# Editing a minibinder against a Solirubrobacterales thioesterase domain-containing protein

The starting design is a 72-residue minibinder that rests one β-strand and one helix against its target, a thioesterase domain-containing protein from Solirubrobacterales.

Target sequence: MSTSADTPSGRELIAAFLQHSPLSQLLGVEAVELGDDRAVLRLPFRHELTTVGDVVHGGAIGALADTAAVAAAWAFDSPPRKPAGATVSLNVDYLRAASAVDLLATGSVTHRAGRTCFCDVLVRPADEPDGAPVARATAVYRFA

Starting binder: HSEYYIEVVRYREDGEVMYRISYFRNGKLLVEFEVPEKIVDYIIESILLMLNLKIVGEEKEGNRKILYLKPR

A model of the two together, with the target as the first chain:
């Protein structure tokens, strides 16, 4: 007989997707922390993620930011209504180059309205977690 | 004529019961999850919802179950 204790949280669901999603595996994205309306993800540096030399490609940073926003949107204790959704919009501002460095993305929910969730993301070098960001993003996520 | 199915396999890893959930289309593995029991039904539902599929049958043999799918 099923009980509420046996029902997974949104956080447990997104953790499974972060671990097993093909794009997350291709990029090597790691979940560092799944908090309350918040997520911290790491993108380990690899040469395959670069645009030229050792500069991390903006597309890789964009994928990291989107993933962090989605993870933050799902970072809640209650069972999800439906275990599905999609990013509606993502705007990324690239502020400075990141060379040969692991990146940390911190996603935070700023507002929830019905099935719509608004998130902010800051991307920083992993060795400067409180320093100036290399990118920032805003995202809108919609639950099914 | 496309064939869609989900394979669910129960197994043990380091003394813990785990489930492997694999989605196939025309024999090709497209995504695979390894999760504890409480997550299984939500992963299956997520696959169905995101791909607009429905379960039309199942077969079970031992630790293995096949869910046959069709588009909604």
């Amino acid at each position: 007989m099923s009980t509420s204790a046996d029902t997974p949280s949104g956080r447990e669901l997104i953790a499974a997707f972060l671990q097993h999603s093909p794009l997350s595996q291709l990029l090597g994205v790691e979940a560092v922390e799944l908090g309350d309306d918040r997520a911290v993800l790491r993108l380990p540096f690899r040469h395959e993620l670069t645009t030229v030399g050792d500069v991390v490609h903006g597309g890789a940073i964009g994928a990291l930011a989107d993933t962090a926003a989605v993870a933050a949107a799902w970072a809640f204790d209650s069972p999800p209504r439906k275990p599905a959704g999609a990013t509606v919009s993502l705007n990324v501002d690239y502020l400075r180059a990141a060379s040969a460095v692991d990146l940390l993305a911190t996603g935070s929910v700023t507002h929830r309205a019905g099935r719509t969730c608004f998130c902010d993301v800051l991307v920083r070098p992993a060795d400067e977690p409180d320093g100036a960001p290399v990118a920032r993003a805003t995202a809108v996520y919609r639950f099914a | 004529h496309s064939e869609y199915y989900i394979e669910v396999v129960r197994y043990r890893e380091d003394g813990e019961v785990m489930y492997r959930i694999s989605y196939f289309r025309n024999g090709k593995l497209l995504v695979e999850f390894e999760v504890p029991e409480k997550i299984v039904d939500y992963i299956i539902e997520s696959i169905l919802l995101m791909l607009n599929l429905k379960i039309v049958g199942e077969e079970k043999e031992g630790n293995r179950k096949i869910l046959y799918l069709k588009p909604r």

The binder's third strand runs past target H20, hydrogen-bonding to it through the backbone of E32 and E34. On that strand, V31 meets target P22, and F33 lies against target A16, F17 and H20. The binder's helix, from K38 to L49, spans target P8, E12 and F17 and the loop containing target P80 to A84.

All structures and changes in binding here come from computation, not experiment. Each step edits the baseline, the best design so far, and is compared with it.

## Step 1: F33→E/E45→D

This pair is predicted to impair binding severely, leaving no reliable model of the complex. Binder F33 had covered target A16, F17 and H20, a largely nonpolar patch where a carboxylate would be costly to bury. That is the likelier cause, although shortening binder E45 beside target P83 may contribute.

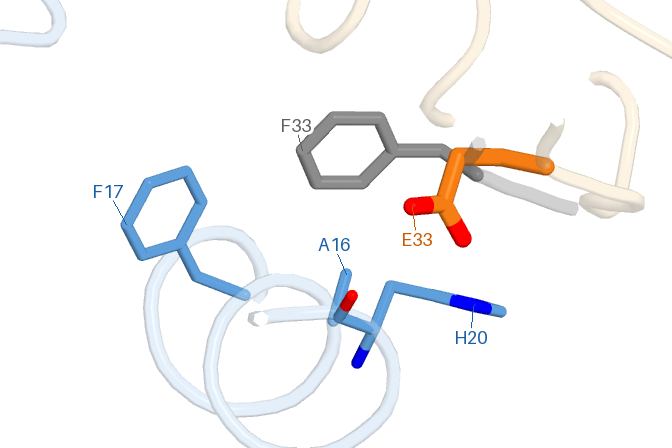
F33→E beside target A16, F17 and H20, with the old side chain gray, the new one orange and target residues blue. Dashes in these pictures mark polar contacts in a single prediction; a bond that most other predictions lack is treated as absent in the text.

## Step 2: E34→Y/E45→Q

These edits are predicted to be tolerated, with no clear gain, so the baseline stays. Binder Y34 keeps both the contact and the backbone hydrogen bond with target H20, while Q45 still touches target P83. Neither position appears to need its negative charge.

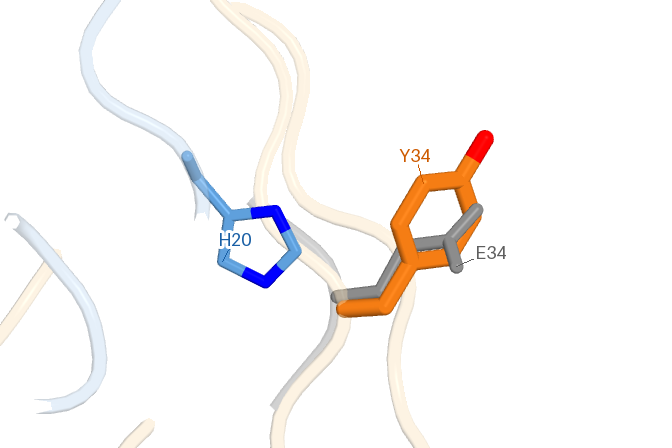
E34→Y beside target H20.

## Step 3: E32→N/K38→A

The variant underperforms badly in silico and cannot be placed with confidence. Binder K38 had lain along target D6 and P8 and formed a salt bridge with target E12, which alanine cannot do. Position 32 bonds to target H20 through its backbone, but asparagine, a poor strand former, could disturb that too.

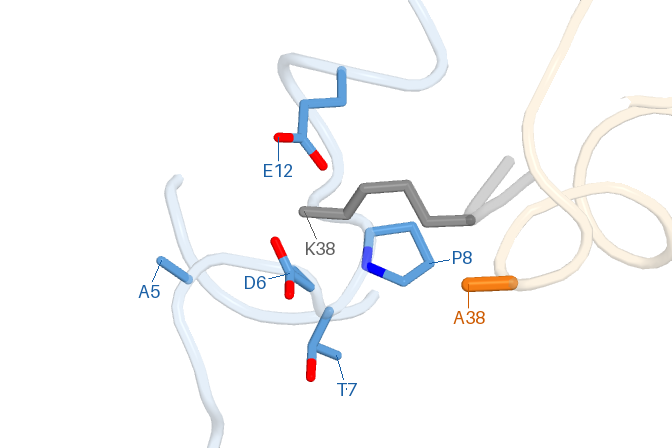
K38→A near target D6, P8 and E12.

## Step 4: E32→Q/E45→R/S46→D

A large predicted loss follows, and the binding mode becomes uncertain. Binder S46 had fitted against target F17 and P83, hydrogen-bonding to the backbone of P83. Aspartate would bring charge into that nonpolar setting and cannot donate a side-chain hydrogen bond, though the other edits may share responsibility.

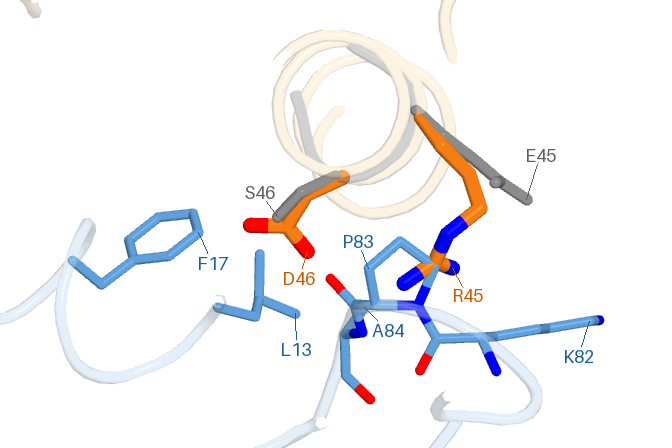
S46→D/E45→R, overlaid on the earlier design's pose, near target F17, K82 and P83.

## Step 5: V31→K/F33→A

Together these edits are expected to reduce affinity sharply. Binder K31 loses valine's contact with target P22, and A33 reaches only target H20, leaving A16 and F17. The backbone bond from binder E32 also disappears. New helix contacts with target L13 and A84 suggest a shift that fails to make up for the strand's losses.

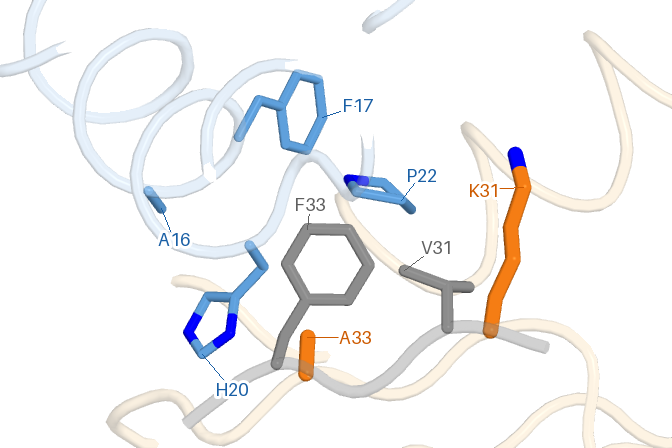
F33→A/V31→K near target A16, F17, H20 and P22.

## Step 6: E32→V/I39→L

This variant outperforms the baseline in silico and replaces it. Binder I39 had only grazed target P8 and E12, whereas leucine, branching farther from the backbone, settles against both. V32 keeps the backbone bond to target H20. Leucine also favors helices and valine strands, so either edit could help.

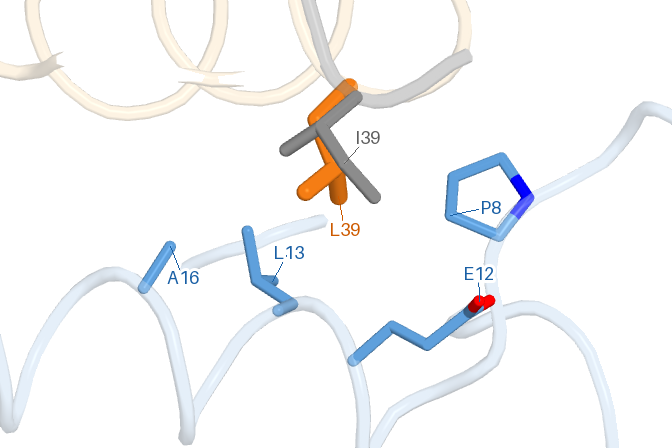
I39→L near target P8, E12, L13 and A16.

## Step 7: F33→R/E34→D/S46→T

The combination is predicted to be highly damaging, and no dependable pose emerges. Arginine puts a charge where the ring of binder F33 covered target A16 and F17. Threonine retains the hydroxyl of binder S46, but its extra methyl group might crowd target F17 or P83.

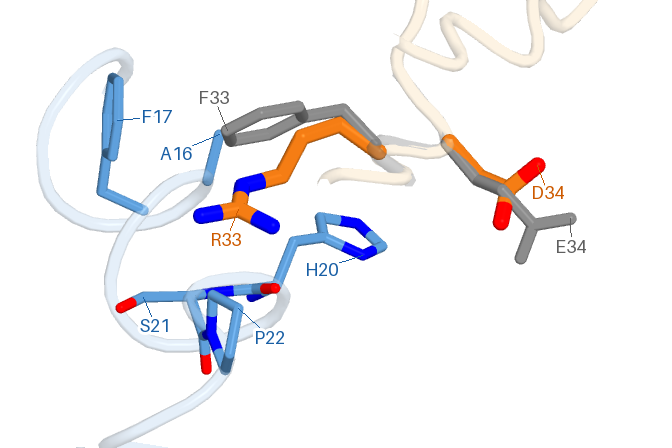
F33→R/E34→D, overlaid on the earlier design's pose, near target A16, F17 and H20.

## Step 8: K38→R/I43→V

These conservative edits are predicted to impair binding. Binder R38 keeps the salt bridge to target E12 and adds hydrogen bonds to the backbone of target A5 and T7, but leaves P8. The shorter V43 no longer reaches target F17. The lost nonpolar contacts may outweigh the new, probably exposed, hydrogen bonds.

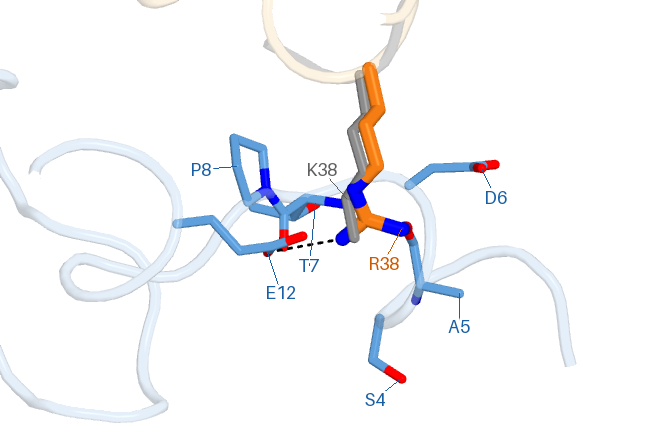
K38→R near target A5, D6, T7, P8 and E12.

## Step 9: L49→I/E61→D

Predicted affinity is essentially unchanged, and the baseline is retained. Binder I49 holds on to target K82 and A84 while giving up leucine's contact with P83. Position 61, on the binder's fourth strand, makes no lasting target contact in either form.

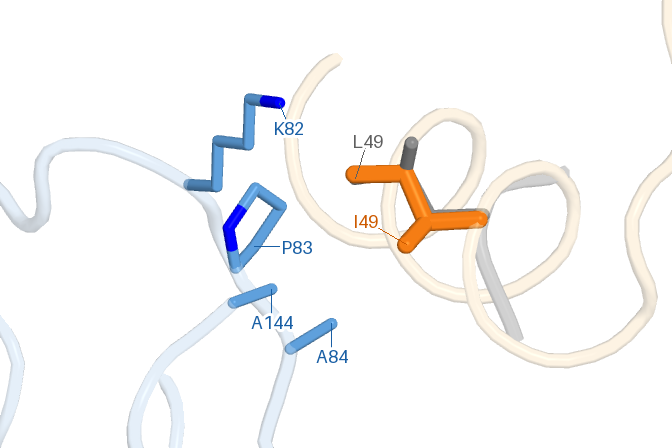
L49→I near target K82, P83 and A84.

## Step 10: F33→N/K38→N/I43→W

The result is a large predicted loss, with no trustworthy placement of the binder. The asparagines remove both the ring that covered target F17 and the charge that paired with target E12. Tryptophan may also be too bulky where binder I43 met target F17. Any of these could suffice.

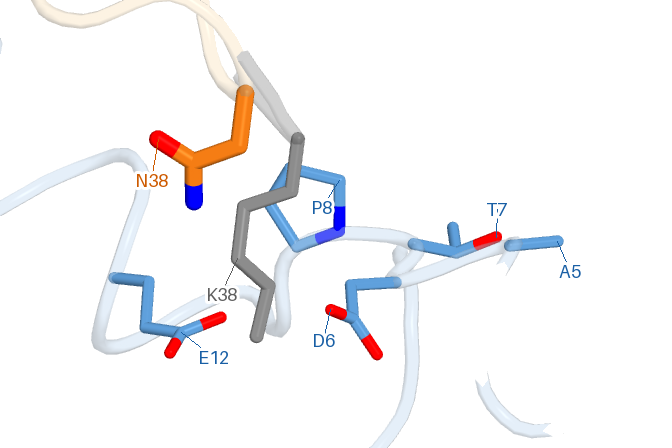
K38→N near target D6, P8 and E12.

## Step 11: Y42→F/E45→K

This pair is expected to reduce affinity greatly. The contacts do not show why: binder F42 keeps target P8 and P80 and adds P83, and K45 still meets target P83. Losing the tyrosine hydroxyl could matter, as could placing a positive charge near target K82.

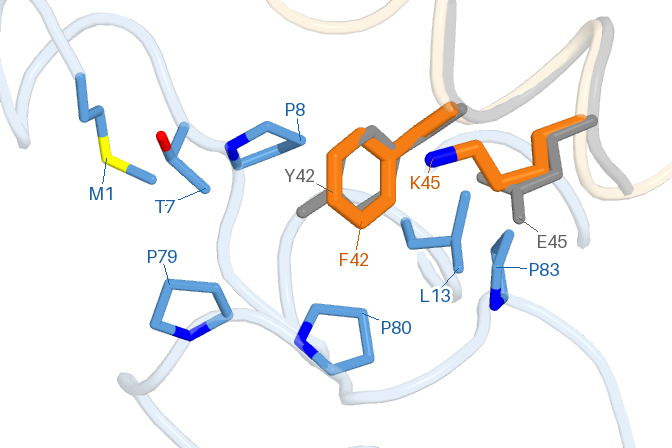
Y42→F/E45→K near target P8, P80 and P83.

## Step 12: L30→M/L39→I/L49→G

The variant underperforms by a wide margin in silico. Binder residue 30 remains at the fringe of target P22, but I39 retreats from target P8 and E12, and G49 gives up target K82, P83 and A84. The helix thus loses contact at both ends, and glycine may destabilize it as well.

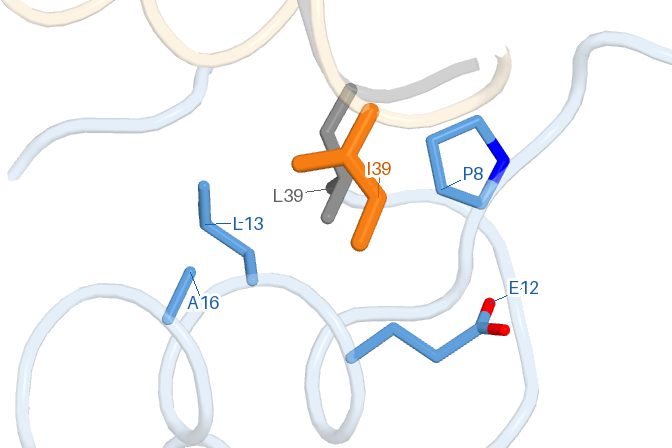
L39→I near target P8, E12, L13 and A16.

## Step 13: E34→D/L49→I

The edits are predicted to be tolerated but offer no advantage, so neither is kept. Binder D34 preserves the backbone bond and contact with target H20, and I49 again touches target K82 and A84. In hindsight, D34 is an unlikely cause of the predicted loss in step 7.

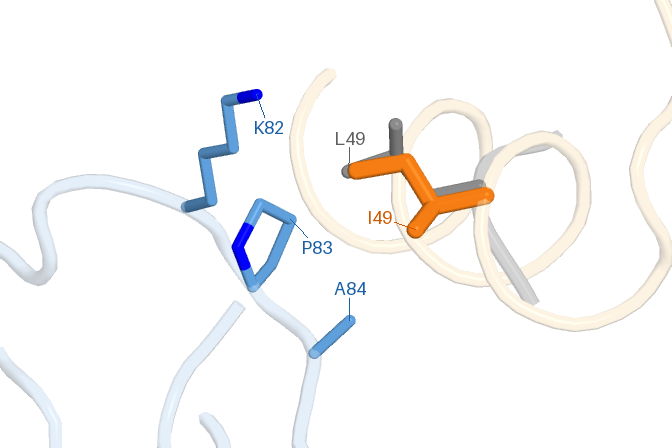
L49→I beside target K82, P83 and A84.

## Step 14: F33→I/L39→V/L49→A

This set is predicted to be severely damaging and yields no convincing complex. The side chains stay nonpolar, but they shrink against target F17, P8 and A84 respectively. Hydrophobic character alone seems insufficient, and size and shape probably count too.

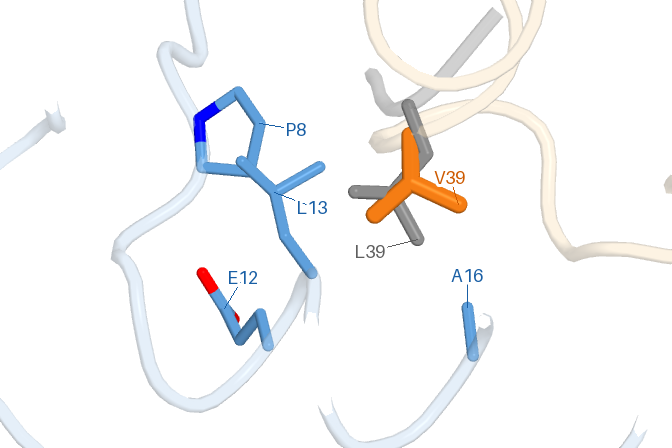
L39→V near target P8, E12, L13 and A16.

## Step 15: E16→K/L49→I/L51→N

These edits are predicted to improve binding, and all are carried into the new baseline. Neither K16, on the binder's second strand, nor N51, on its helix, steadily touches the target, and I49 meets target K82 and A84 as in earlier steps.

Elsewhere, binder L39 gains target L13 and Y42 hydrogen-bonds to the backbone of target P80, while M50 slips away from target F17. Since I49 brought no predicted gain in steps 9 or 13, the other edits may act indirectly, perhaps by adjusting how the helix sits.

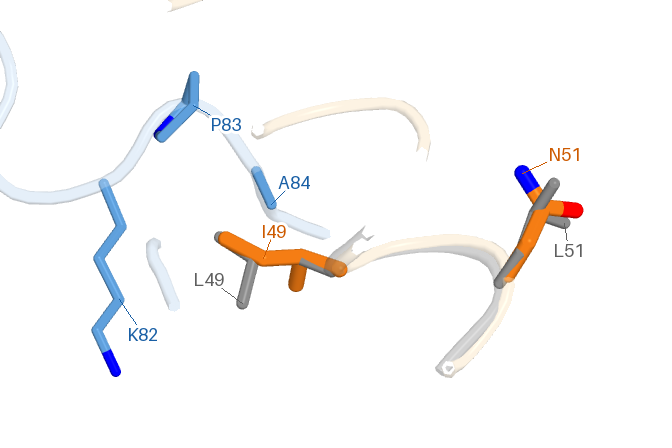
L49→I/L51→N with target K82, P83 and A84.

## Step 16: V32→Y/V35→D/I49→Y

Affinity is expected to fall steeply. Binder Y32 keeps its backbone bond, D35 brings a charge to the margin of target A16 and H20, and Y49 trades target K82 for A144. Binder Y42 loses its bond to target P80, and I43 loses target F17. The bulky ring or the new charge may displace the helix.

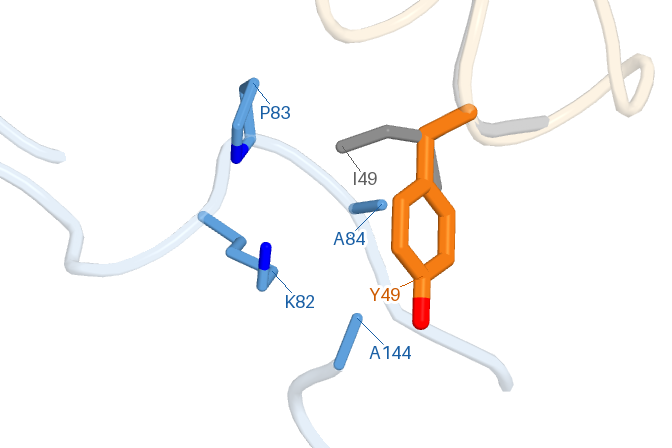
I49→Y near target K82, P83, A84 and A144.

## Step 17: Y42→R/E45→W/S46→T

The model gives a large predicted loss and no secure pose. Binder Y42 had rested among target P8, P80 and P83, whose rings suit an aromatic partner better than a flexible, charged arginine. W45 and T46 both add bulk beside target P83, so the cause cannot be singled out.

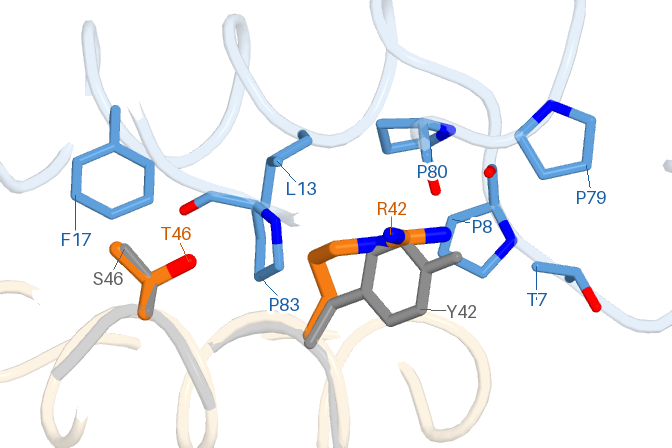
Y42→R/S46→T, overlaid on the earlier design's pose, near target P8, F17, P80 and P83.

## Step 18: L30→V/K38→E/S46→A

This combination is predicted to impair binding strongly. Binder E38 replaces the salt bridge with a like charge close to target E12. A46 still touches target F17 and P83 but has no hydroxyl to bond with the P83 backbone. V30 stays peripheral, so the lost polar interactions are the likelier explanation.

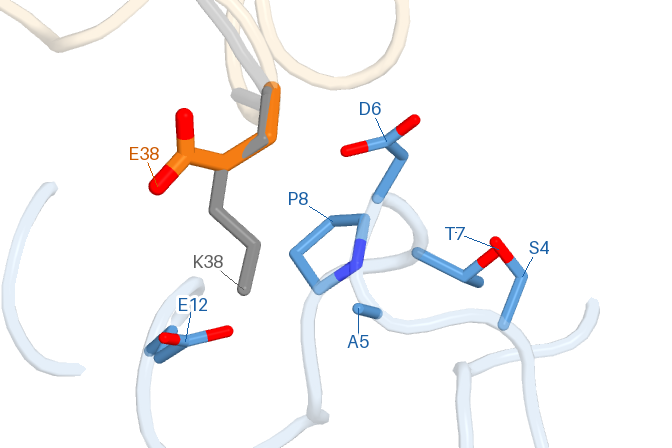
K38→E near target D6, P8 and E12.

## Step 19: L30→R/V32→A/M50→L

The variant underperforms in silico, and the baseline stands. Binder R30 only brushes target P22, A32 keeps the backbone bond to target H20, and L50 sits closer against target A84. However, binder Y42 loses its hydrogen bond to target P80. That loss, or alanine's weaker preference for strands, may account for the result.

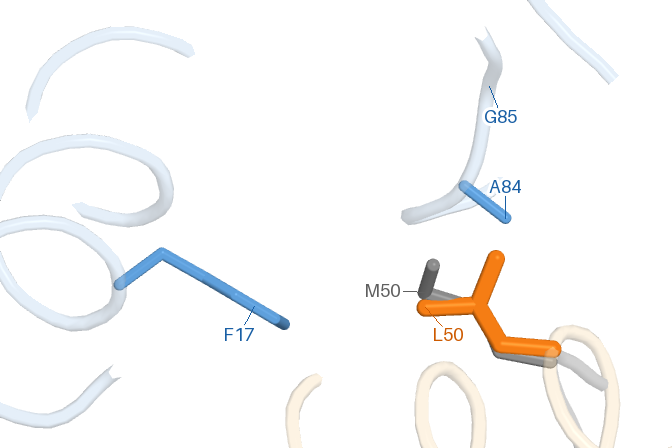
M50→L near target F17, A84 and G85.

## The resulting design

The best design is the one from step 15, carrying E16→K/E32→V/I39→L/L49→I/L51→N. It is expected to enhance affinity greatly over the starting design, and its interface is modelled with confidence.

Final binder: HSEYYIEVVRYREDGKVMYRISYFRNGKLLVVFEVPEKLVDYIIESILIMNNLKIVGEEKEGNRKILYLKPR

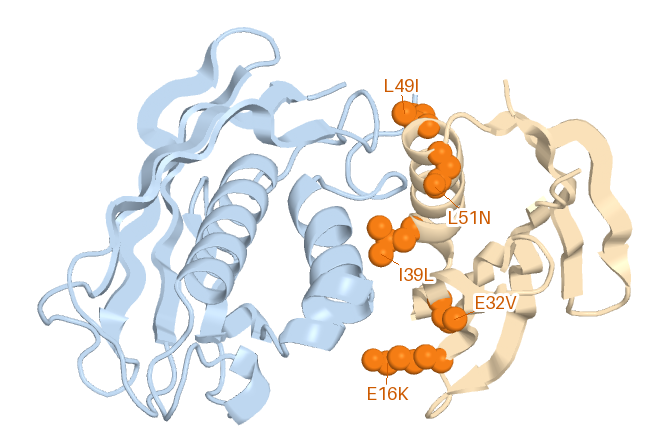
The whole final complex, with the target pale blue, the binder pale orange and side chains that differ from the start as orange spheres.

## What this target wants from a binder

Because edits came in groups, preferences at individual positions are inferences. On the binder's strand, the predictions favor V31 against target P22 and phenylalanine at 33 over target A16, F17 and H20; every variant lacking that ring fares far worse in silico. Positions 32 and 34 bond to target H20 through their backbones. Valine suits 32, while 34 accepts glutamate, aspartate or tyrosine.

On the binder's helix, the predictions favor lysine at 38 opposite target E12, leucine at 39 against target P8 and L13, and isoleucine at 43 reaching target F17. They also favor tyrosine at 42 and serine at 46, which combine close contact with hydrogen bonds to the target backbone at P80 and P83 respectively. Position 45 accepts glutamate or glutamine, and 49 takes leucine or isoleucine against target K82 and A84.

The models argue against placing charge on the nonpolar patch around target F17, setting an acid opposite target E12, shrinking the binder's nonpolar anchors, or adding bulk against the target loop around P83.